# Substitutions in a minibinder against shikimate kinase

The target was shikimate kinase from Flavobacteriia, with this sequence: MVEQNVILIGFMGVGKTSLGKKLARKLELDFVDTDEIIEQREGKTISVIFEQQGEGYFRNLELNLIDELLKEKGKSESKVISVGGGLPIYNGLSDKLNALGVTIYLQRPAKELFNRLVNAKEQRPLVKKLKEDELLSYIENTLEIREPVYKQAHFVLDRTQQEVNTILKILEEA

The starting binder had 68 residues: QNRLGLTPEEFDARMEIQADRFDRMADAREAAGPGGDAAFFKALDIMLSSMDDEELDAFFSLLAEREQ

Structure prediction before any mutation:
């Protein structure tokens, strides 16, 4: 069980980082976030990397990081790994993630993802430059395209299953 | 506590960088006319996907404040 990496996959706003850190504490494993590692190595935020170097450059950084982690599998302690929302979609990485460890897709309906992004536990004001219906439509369309890839994960968990103790039970059976 | 271990000042500076980037994205969208939406939402997806709940909350609050 703790001999395998645990990989969290999901759309933006699903809460991978919060859940992943709780899970890592319970498993006594390190928690890593692929976007954070990339930012630390590049010395700038993901958004600035994209602006300055383009999407292809960023997606190649993601590929190289996953290839690095695959080479270290079985040679270092296992981790709980949160991957960027787009990472599984490109460069055949969904298959590589399934080889890297136990993959878990944290599934939420588009409306819930939208609400978490703009109105989590506190009412966040929307801005004139980003209309509510535009963002919701983007999430709906993008999730429709991405979800078939996300569902290639070993486990697909709905909202009620996205709790640390539930995931621990699932990992015992994996 | 933020996921990056930043001081409050460093966290605020990071959010200002993100808000400045968002403003450049919005300006580019307006300048591009009808074809600008796809590029804008691609950039927005990448930006928002890199943030946790604390960052998202701070980011949207900052954008709303700038509009006042």
């Amino acid at each position: 069980m703790v001999e395998q990496n645990v990989i969290l996959i999901g759309f933006m706003g699903v809460g991978k980082t919060s859940l992943g850190k709780k899970l890592a504490r319970k498993l006594e494993l390190d928690f890593v976030d692929t976007d954070e590692i990339i930012e630390q190595r590049e010395g700038k935020t993901i958004s600035v990397i994209f602006e300055q170097q383009g999407e292809g450059y960023f997606r190649n950084l993601e590929l190289n990081l996953i290839d690095e982690l695959l080479k270290e599998k079985g040679k270092s302690e296992s981790k709980v790994i949160s991957v960027g929302g787009g990472l599984p979609i490109y460069n055949g990485l969904s298959d590589k993630l399934n080889a890297l460890g136990v993959t878990i897709y944290l599934q939420r309906p588009a409306k819930e993802l939208f609400n978490r992004l703009v109105n989590a536990k506190e009412q966040r004001p929307l801005v004139k430059k980003l209309k509510e219906d535009e963002l919701l439509s983007y999430i709906e369309n993008t999730l429709e395209i991405r979800e078939p890839v996300y569902k290639q994960a070993h486990f697909v968990l709905d909202r009620t299953q996205q709790e640390v103790n539930t995931i621990l039970k699932i990992l015992e059976e994996a | 506590q933020n996921r990056l271990g930043l001081t409050p000042e460093e966290f605020d500076a990071r959010m200002e960088i993100q808000a400045d980037r968002f403003d450049r994205m919005a300006d580019a969208r307006e300048a591009a006319g009808p074809g600008g939406d796809a590029a804008f939402f691609k950039a927005l997806d990448i930006m928002l996907s890199s943030m946790d709940d604390e960052e998202l909350d701070a980011f949207f609050s900052l954008l709303a404040e700038r509009e006042q």

Nothing was measured at the bench: every structure and outcome here was computed.

The binder had three helices. Helix 2 lay across the middle of the site, against target M12, I46, F50, L130 and Y138. Helix 1 ran past target E39, T45, S47 and E51 to reach target K129 and E134. Helix 3 met target R116, L117 and the loop around V127, while the binder's N-terminal loop rested by target T17, D33 and E36. Each design was made from, and compared with, the best one so far, called the parent.

1. R24→H + M47→N scored far below the parent. In helix 1, R24 had formed a salt bridge with target E51, whereas the shorter, mostly neutral histidine found no lasting partner. In helix 2, N47 still lay against target S47, as methionine had. The lost charge pair was a plausible cause, although the smaller, more polar side chain at 47 may have contributed.

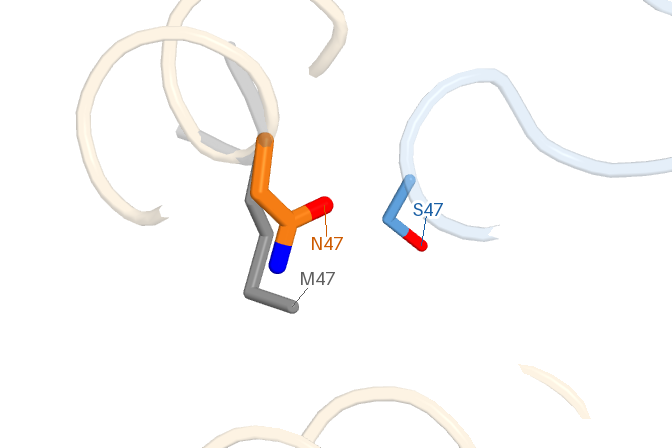
M47→N beside target S47, with the old side chain in gray, the new one in orange and the target's residues in blue. Dashes in these pictures mark polar contacts in a single prediction; the text goes by what most predictions agree on, which may be fewer bonds.

2. L4→H + Q18→S left predicted affinity about level, and the parent was kept. In the N-terminal loop, H4 stayed against target E36, hydrogen-bonded to it through the backbone and also reached target Q40. In helix 1, serine gave up glutamine's contact with target T45 and its hydrogen bond to target S47. Either the gain and loss cancelled, or neither mattered much.

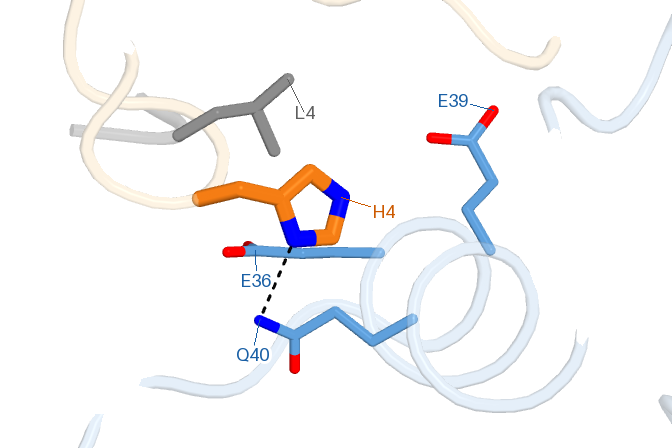
L4→H near target E36, E39 and Q40.

3. With F40→Q + D45→K, predicted affinity fell steeply, and the binder could not be placed reliably. Both positions lay in helix 2. F40 had rested on target L130, while D45 had hydrogen-bonded to target Y138 and paired with target R146. Lysine would set a positive charge beside that arginine, a likely source of repulsion, though its effect was not separated from the loss of the aromatic ring.

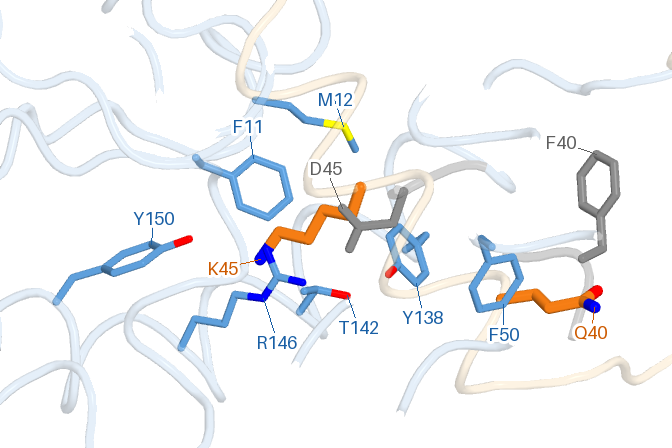
D45→K + F40→Q laid onto the parent's pose, with target residues including M12, F50, Y138 and R146.

4. R24→N + F41→H scored far lower than the parent. F41 in helix 2 had nestled among target L130, E134 and Y138. Histidine hydrogen-bonded to target E134 but left the leucine and tyrosine, probably a poor exchange for nonpolar packing. N24 also lost the salt bridge to target E51, so either substitution could have been responsible.

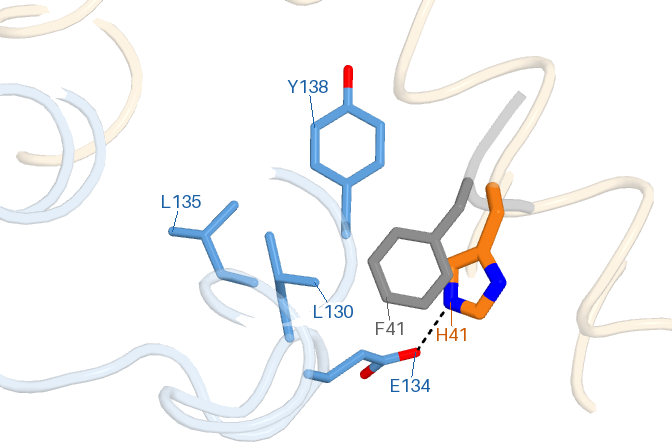
F41→H among target L130, E134, L135 and Y138.

5. F41→L + I46→W brought a large fall in predicted affinity. No dependable complex emerged, leaving only the parent's contacts to reason from. Leucine would remain hydrophobic but offer no ring to target Y138. Tryptophan may have been too bulky where binder I46, also in helix 2, had met target F50.

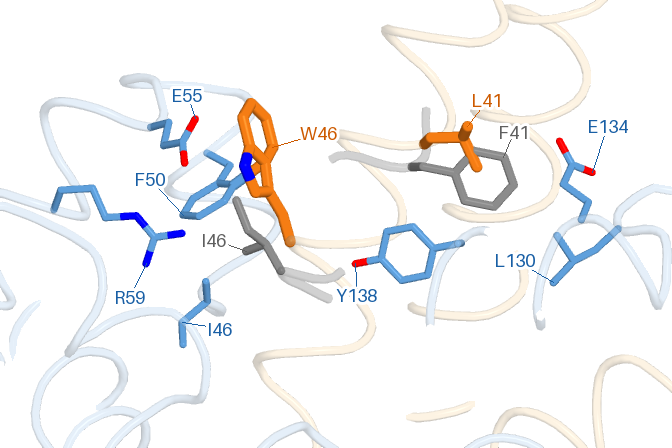
I46→W + F41→L, with target residues including F50, E55, L130 and Y138.

6. Q18→E + E67→D scored above the parent and replaced it. E18 preserved glutamine's contacts with target T45 and S47 and added a hydrogen bond to the threonine. A carboxylate accepts hydrogen bonds well from such hydroxyl groups. In helix 3, D67 met target V127 and K128 just as glutamate had, which made position 18 the likelier, though unproven, source of the gain.

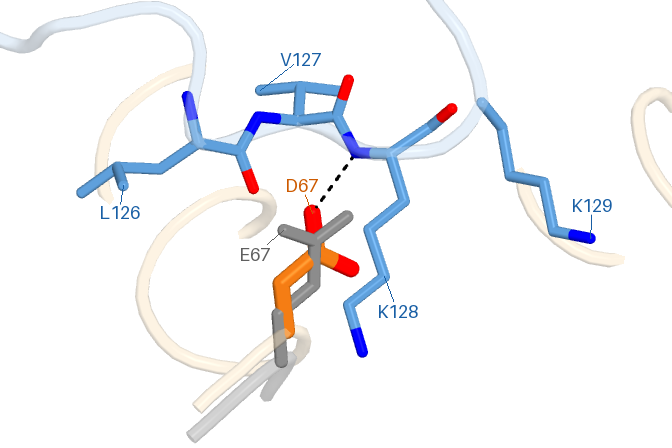
E67→D alongside target L126, V127, K128 and K129.

7. Predicted affinity fell with L4→N + L48→T. N4 stayed on target E36 and added hydrogen bonds to target E39 and Q40. In helix 2, however, L48 had leaned on target M12, and the shorter threonine only grazed it. A methionine is well served by a long hydrocarbon neighbour, and losing that contact may have outweighed the new bonds in the loop.

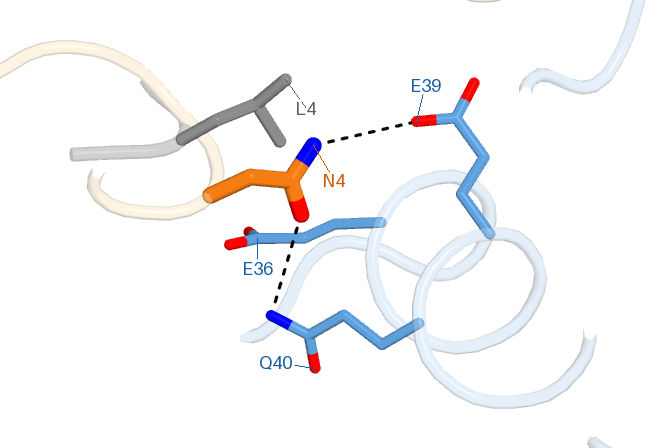
L4→N beside target E36, E39 and Q40.

8. L4→R + R14→L scored below the parent. R14 in helix 1 had formed a salt bridge with target E39 and rested on target T45; leucine merely brushed the threonine. R4 took over the pairing with target E39 but left target E36. Supplying the charge from a loop apparently did not make up for what the two original side chains had provided.

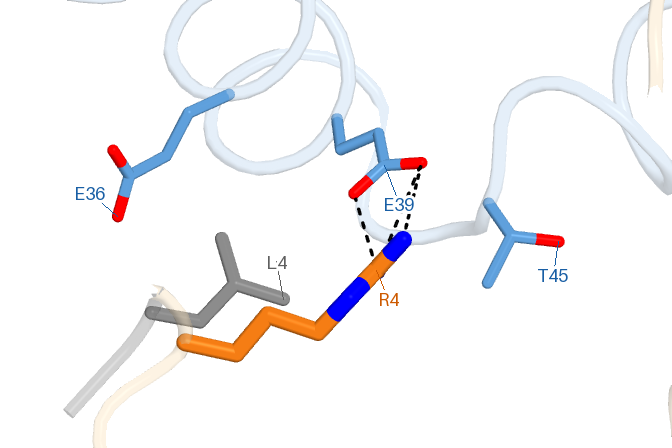
L4→R near target E36, E39 and T45.

9. K42→R + L48→Q sent predicted affinity sharply down and left the binder's placement uncertain. K42 in helix 2 had lain along target F50, paired with target E55 and hydrogen-bonded to target Y90. Arginine kept the charge, but its broader tip may not have fitted that arrangement. Glutamine would meanwhile present a polar amide to target M12, where leucine had offered hydrocarbon.

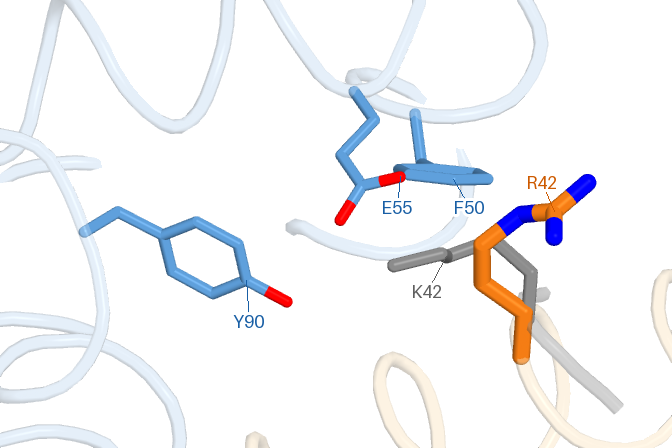
K42→R with target F50, E55 and Y90.

10. A43→Y + S50→R scored far below the parent. These small helix 2 residues had sat against target F50 and target I46, respectively. Y43 met target S47 instead, and R50 formed salt bridges with target D33 and E39, while binder R3 lost its own bridge to that aspartate. The larger side chains seemed to disturb an existing fit, so their new contacts came at a cost.

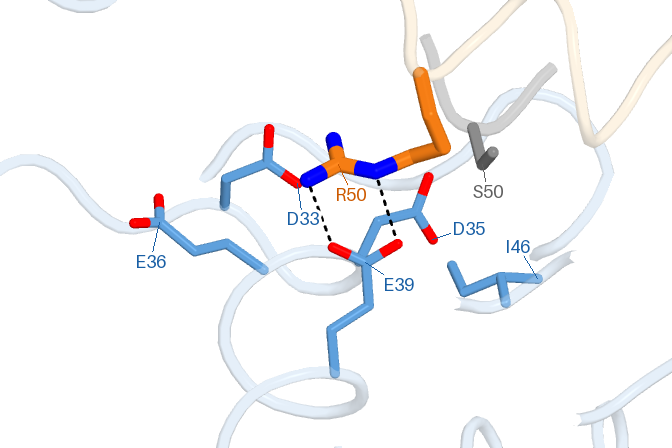
S50→R among target D33, D35, E36, E39 and I46.

11. For L44→F + S50→L, predicted affinity fell a long way. Helix 2 actually touched more of the target: F44 extended from target L130 to L135 and Y138, and L50 from target I46 to F50 and F58. Elsewhere, binder R3 left target T17 and D33, and binder E18 lost its hydrogen bond to target T45. The extra bulk may have shifted the binder at the expense of these polar contacts.

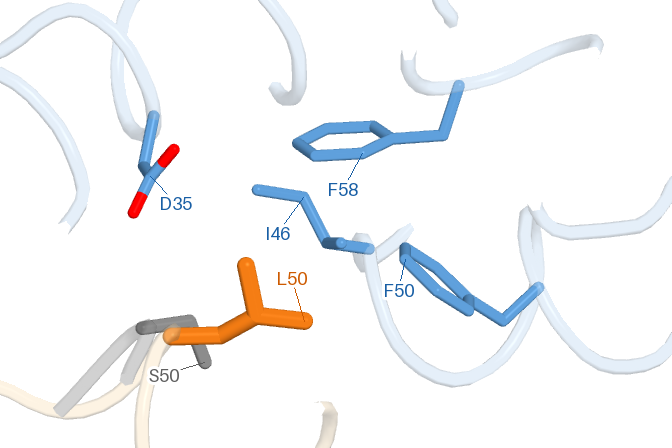
S50→L near target D35, I46, F50 and F58.

12. E18→L + F41→Y lowered predicted affinity. L18 still touched target T45, but its hydrocarbon side chain could not hydrogen-bond to that residue or to target S47. Y41 kept target Y138 and lost target L130 and E134, perhaps because its hydroxyl forced the ring to sit differently. Both positions gave something up, and their shares of the loss could not be separated.

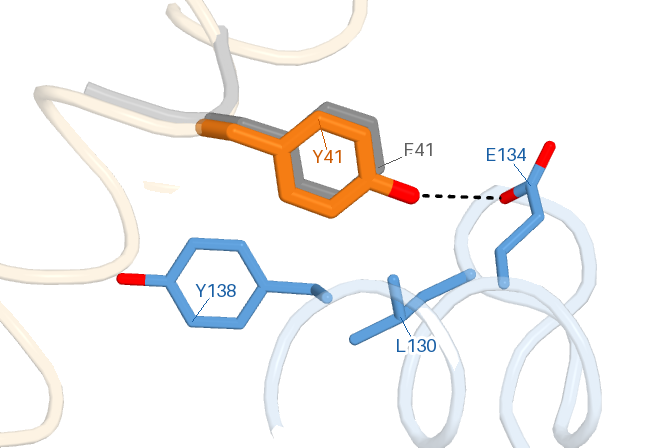
F41→Y beside target L130, E134 and Y138.

13. D45→K + A64→L scored far beneath the parent, with no trustworthy model of the complex. A64 in helix 3 had only skimmed target L126 and V127, whereas D45 had engaged target Y138 and R146. The resemblance to design 3 pointed to the shared charge reversal at 45, although crowding by leucine could not be excluded.

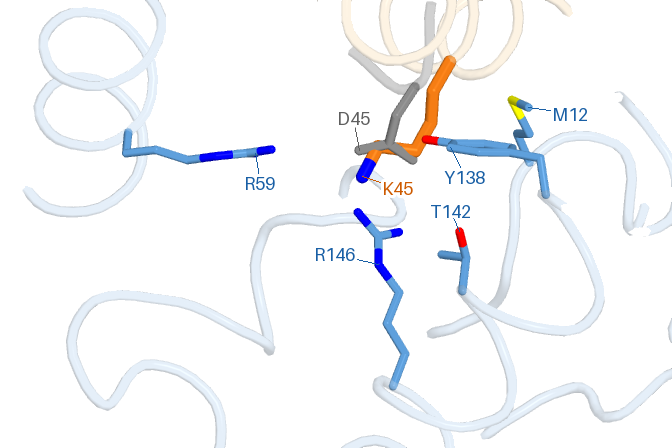
D45→K with target M12, R59, Y138, T142 and R146.

14. Predicted affinity fell heavily with I46→K + Q68→I. Binder I46 had rested against target F50, E55 and F58. Lysine kept the aromatic contacts but brought its charge close to target R59, probably an unfavorable pairing. At the C terminus, where glutamine had no regular partner, I68 made backbone hydrogen bonds with target K128 and K129, but these did not rescue the design.

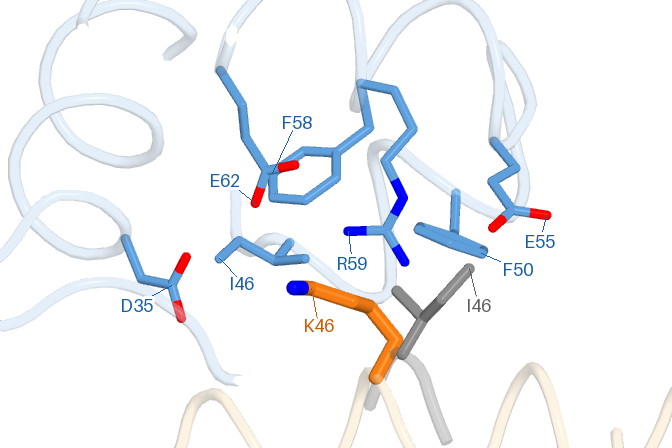
Binder I46→K among target residues including I46, F50, E55, F58 and R59.

15. With R21→V + D67→E, predicted affinity rose, and this design became the parent. V21 in helix 1 stayed against target E51 without arginine's salt bridge, though binder R24 still supplied one. E67 restored the starting residue, with unchanged contacts to target V127 and K128. Binder D23 regained a bridge to target K129, but that had also happened in poorer designs, so the contacts did not clearly explain the rise.

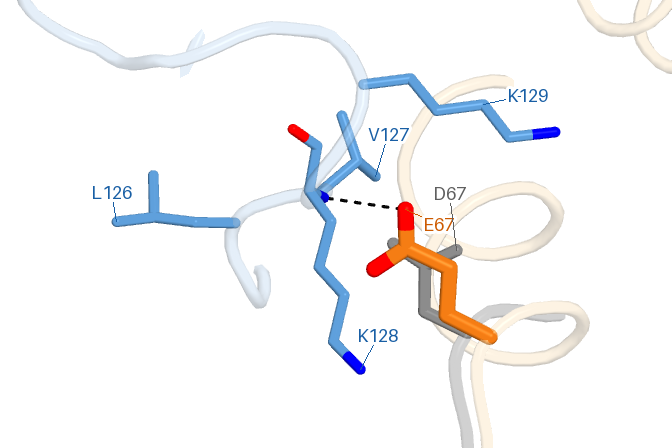
D67→E alongside target L126, V127, K128 and K129.

16. L4→F + L56→N scored about the same as the parent and was not carried forward. F4 spread from target E36 onto E39 and Q40. In helix 3, N56 kept leucine's contact with target L117 and added a hydrogen bond to its backbone, which may explain why a polar residue was tolerated. Binder K42 lost its hydrogen bond to target Y90, possibly offsetting any gain.

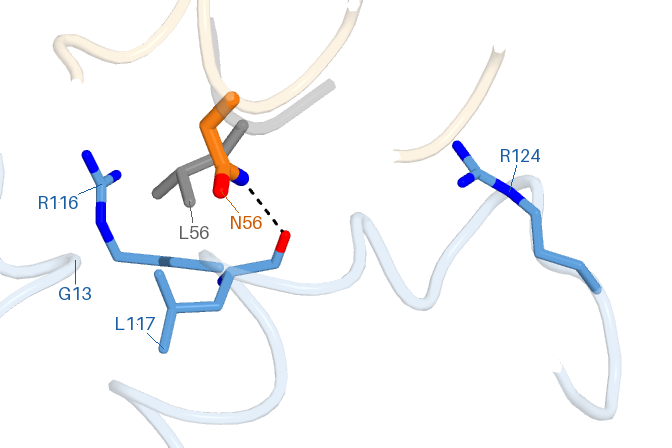
L56→N near target G13, R116, L117 and R124.

17. F41→Y + L63→F caused a steep fall in predicted affinity, and no binding arrangement could be modelled with confidence. Tyrosine at 41 had already lost contact with target L130 and E134 in design 12. In helix 3, a rigid ring in place of L63 might also have crowded target V127, though this remained conjecture.

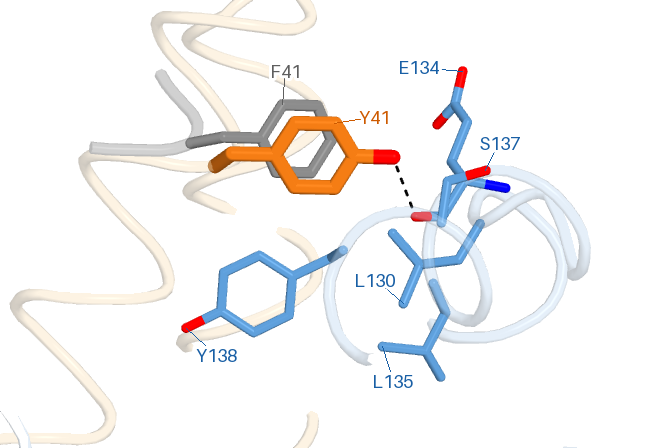
F41→Y among target L130, E134, L135, S137 and Y138.

18. L4→N + A28→R made no clear difference to predicted affinity, so the parent stood. N4 remained on target E36 and hydrogen-bonded to target Q40. In helix 1, R28 reached target E51 where alanine had made no stable contact, but this salt bridge may have been redundant with that of binder R24. The tolerance of N4 here suggested that L48→T had been the costly part of design 7.

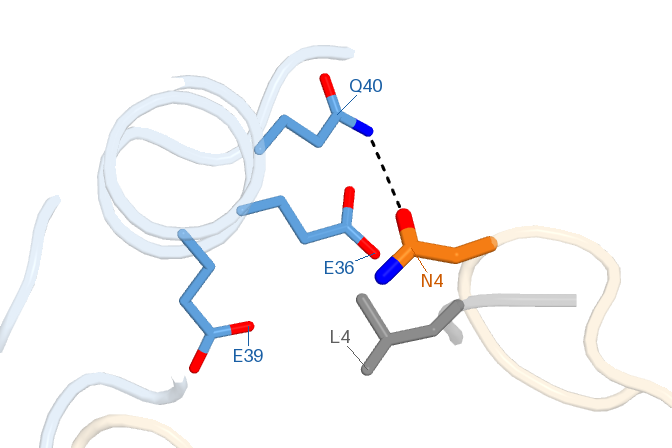
L4→N with target E36, E39 and Q40.

Design 15 was the best overall, with predicted affinity far above that of the start and a confidently modelled interface. Because position 67 had returned to glutamate, its net substitutions were just Q18→E + R21→V.

Its sequence was: QNRLGLTPEEFDARMEIEADVFDRMADAREAAGPGGDAAFFKALDIMLSSMDDEELDAFFSLLAEREQ

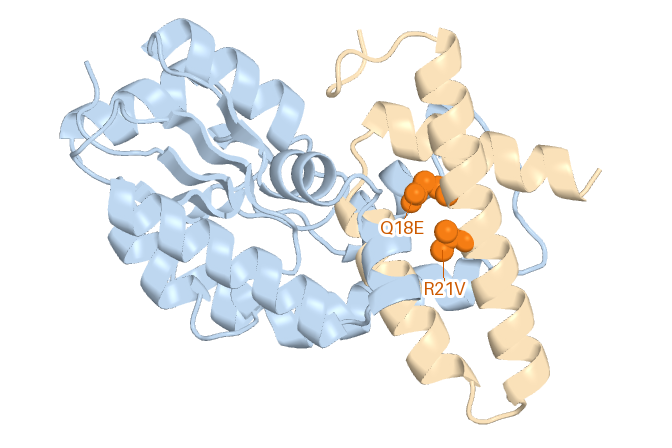
The whole final complex, with the target in pale blue, the binder in pale orange and the side chains that differ from the start as orange spheres.

The predictions favored leaving helix 2 intact as the heart of the interface, although substitutions always came in pairs, so each preference was an inference. The binder did best with phenylalanine at 41 against target L130 and Y138, lysine at 42 by target E55 and Y90, and aspartate at 45 facing target R146. Medium-sized aliphatic side chains suited position 46, against target F50, and position 48, against target M12. Small residues suited 43 and 50.

In helix 1, the predictions favored glutamate at 18 for target T45 and S47, valine at 21, and arginines at 14 and 24 for target E39 and E51. Binder positions 4, 28 and 56 accepted some changes without benefit, and either acidic residue served at 67. The changes to avoid were positive charge near target R146 or R59, added bulk along helix 2, and polar replacements for its hydrophobic side chains. Several such designs gained new contacts and still lost predicted affinity.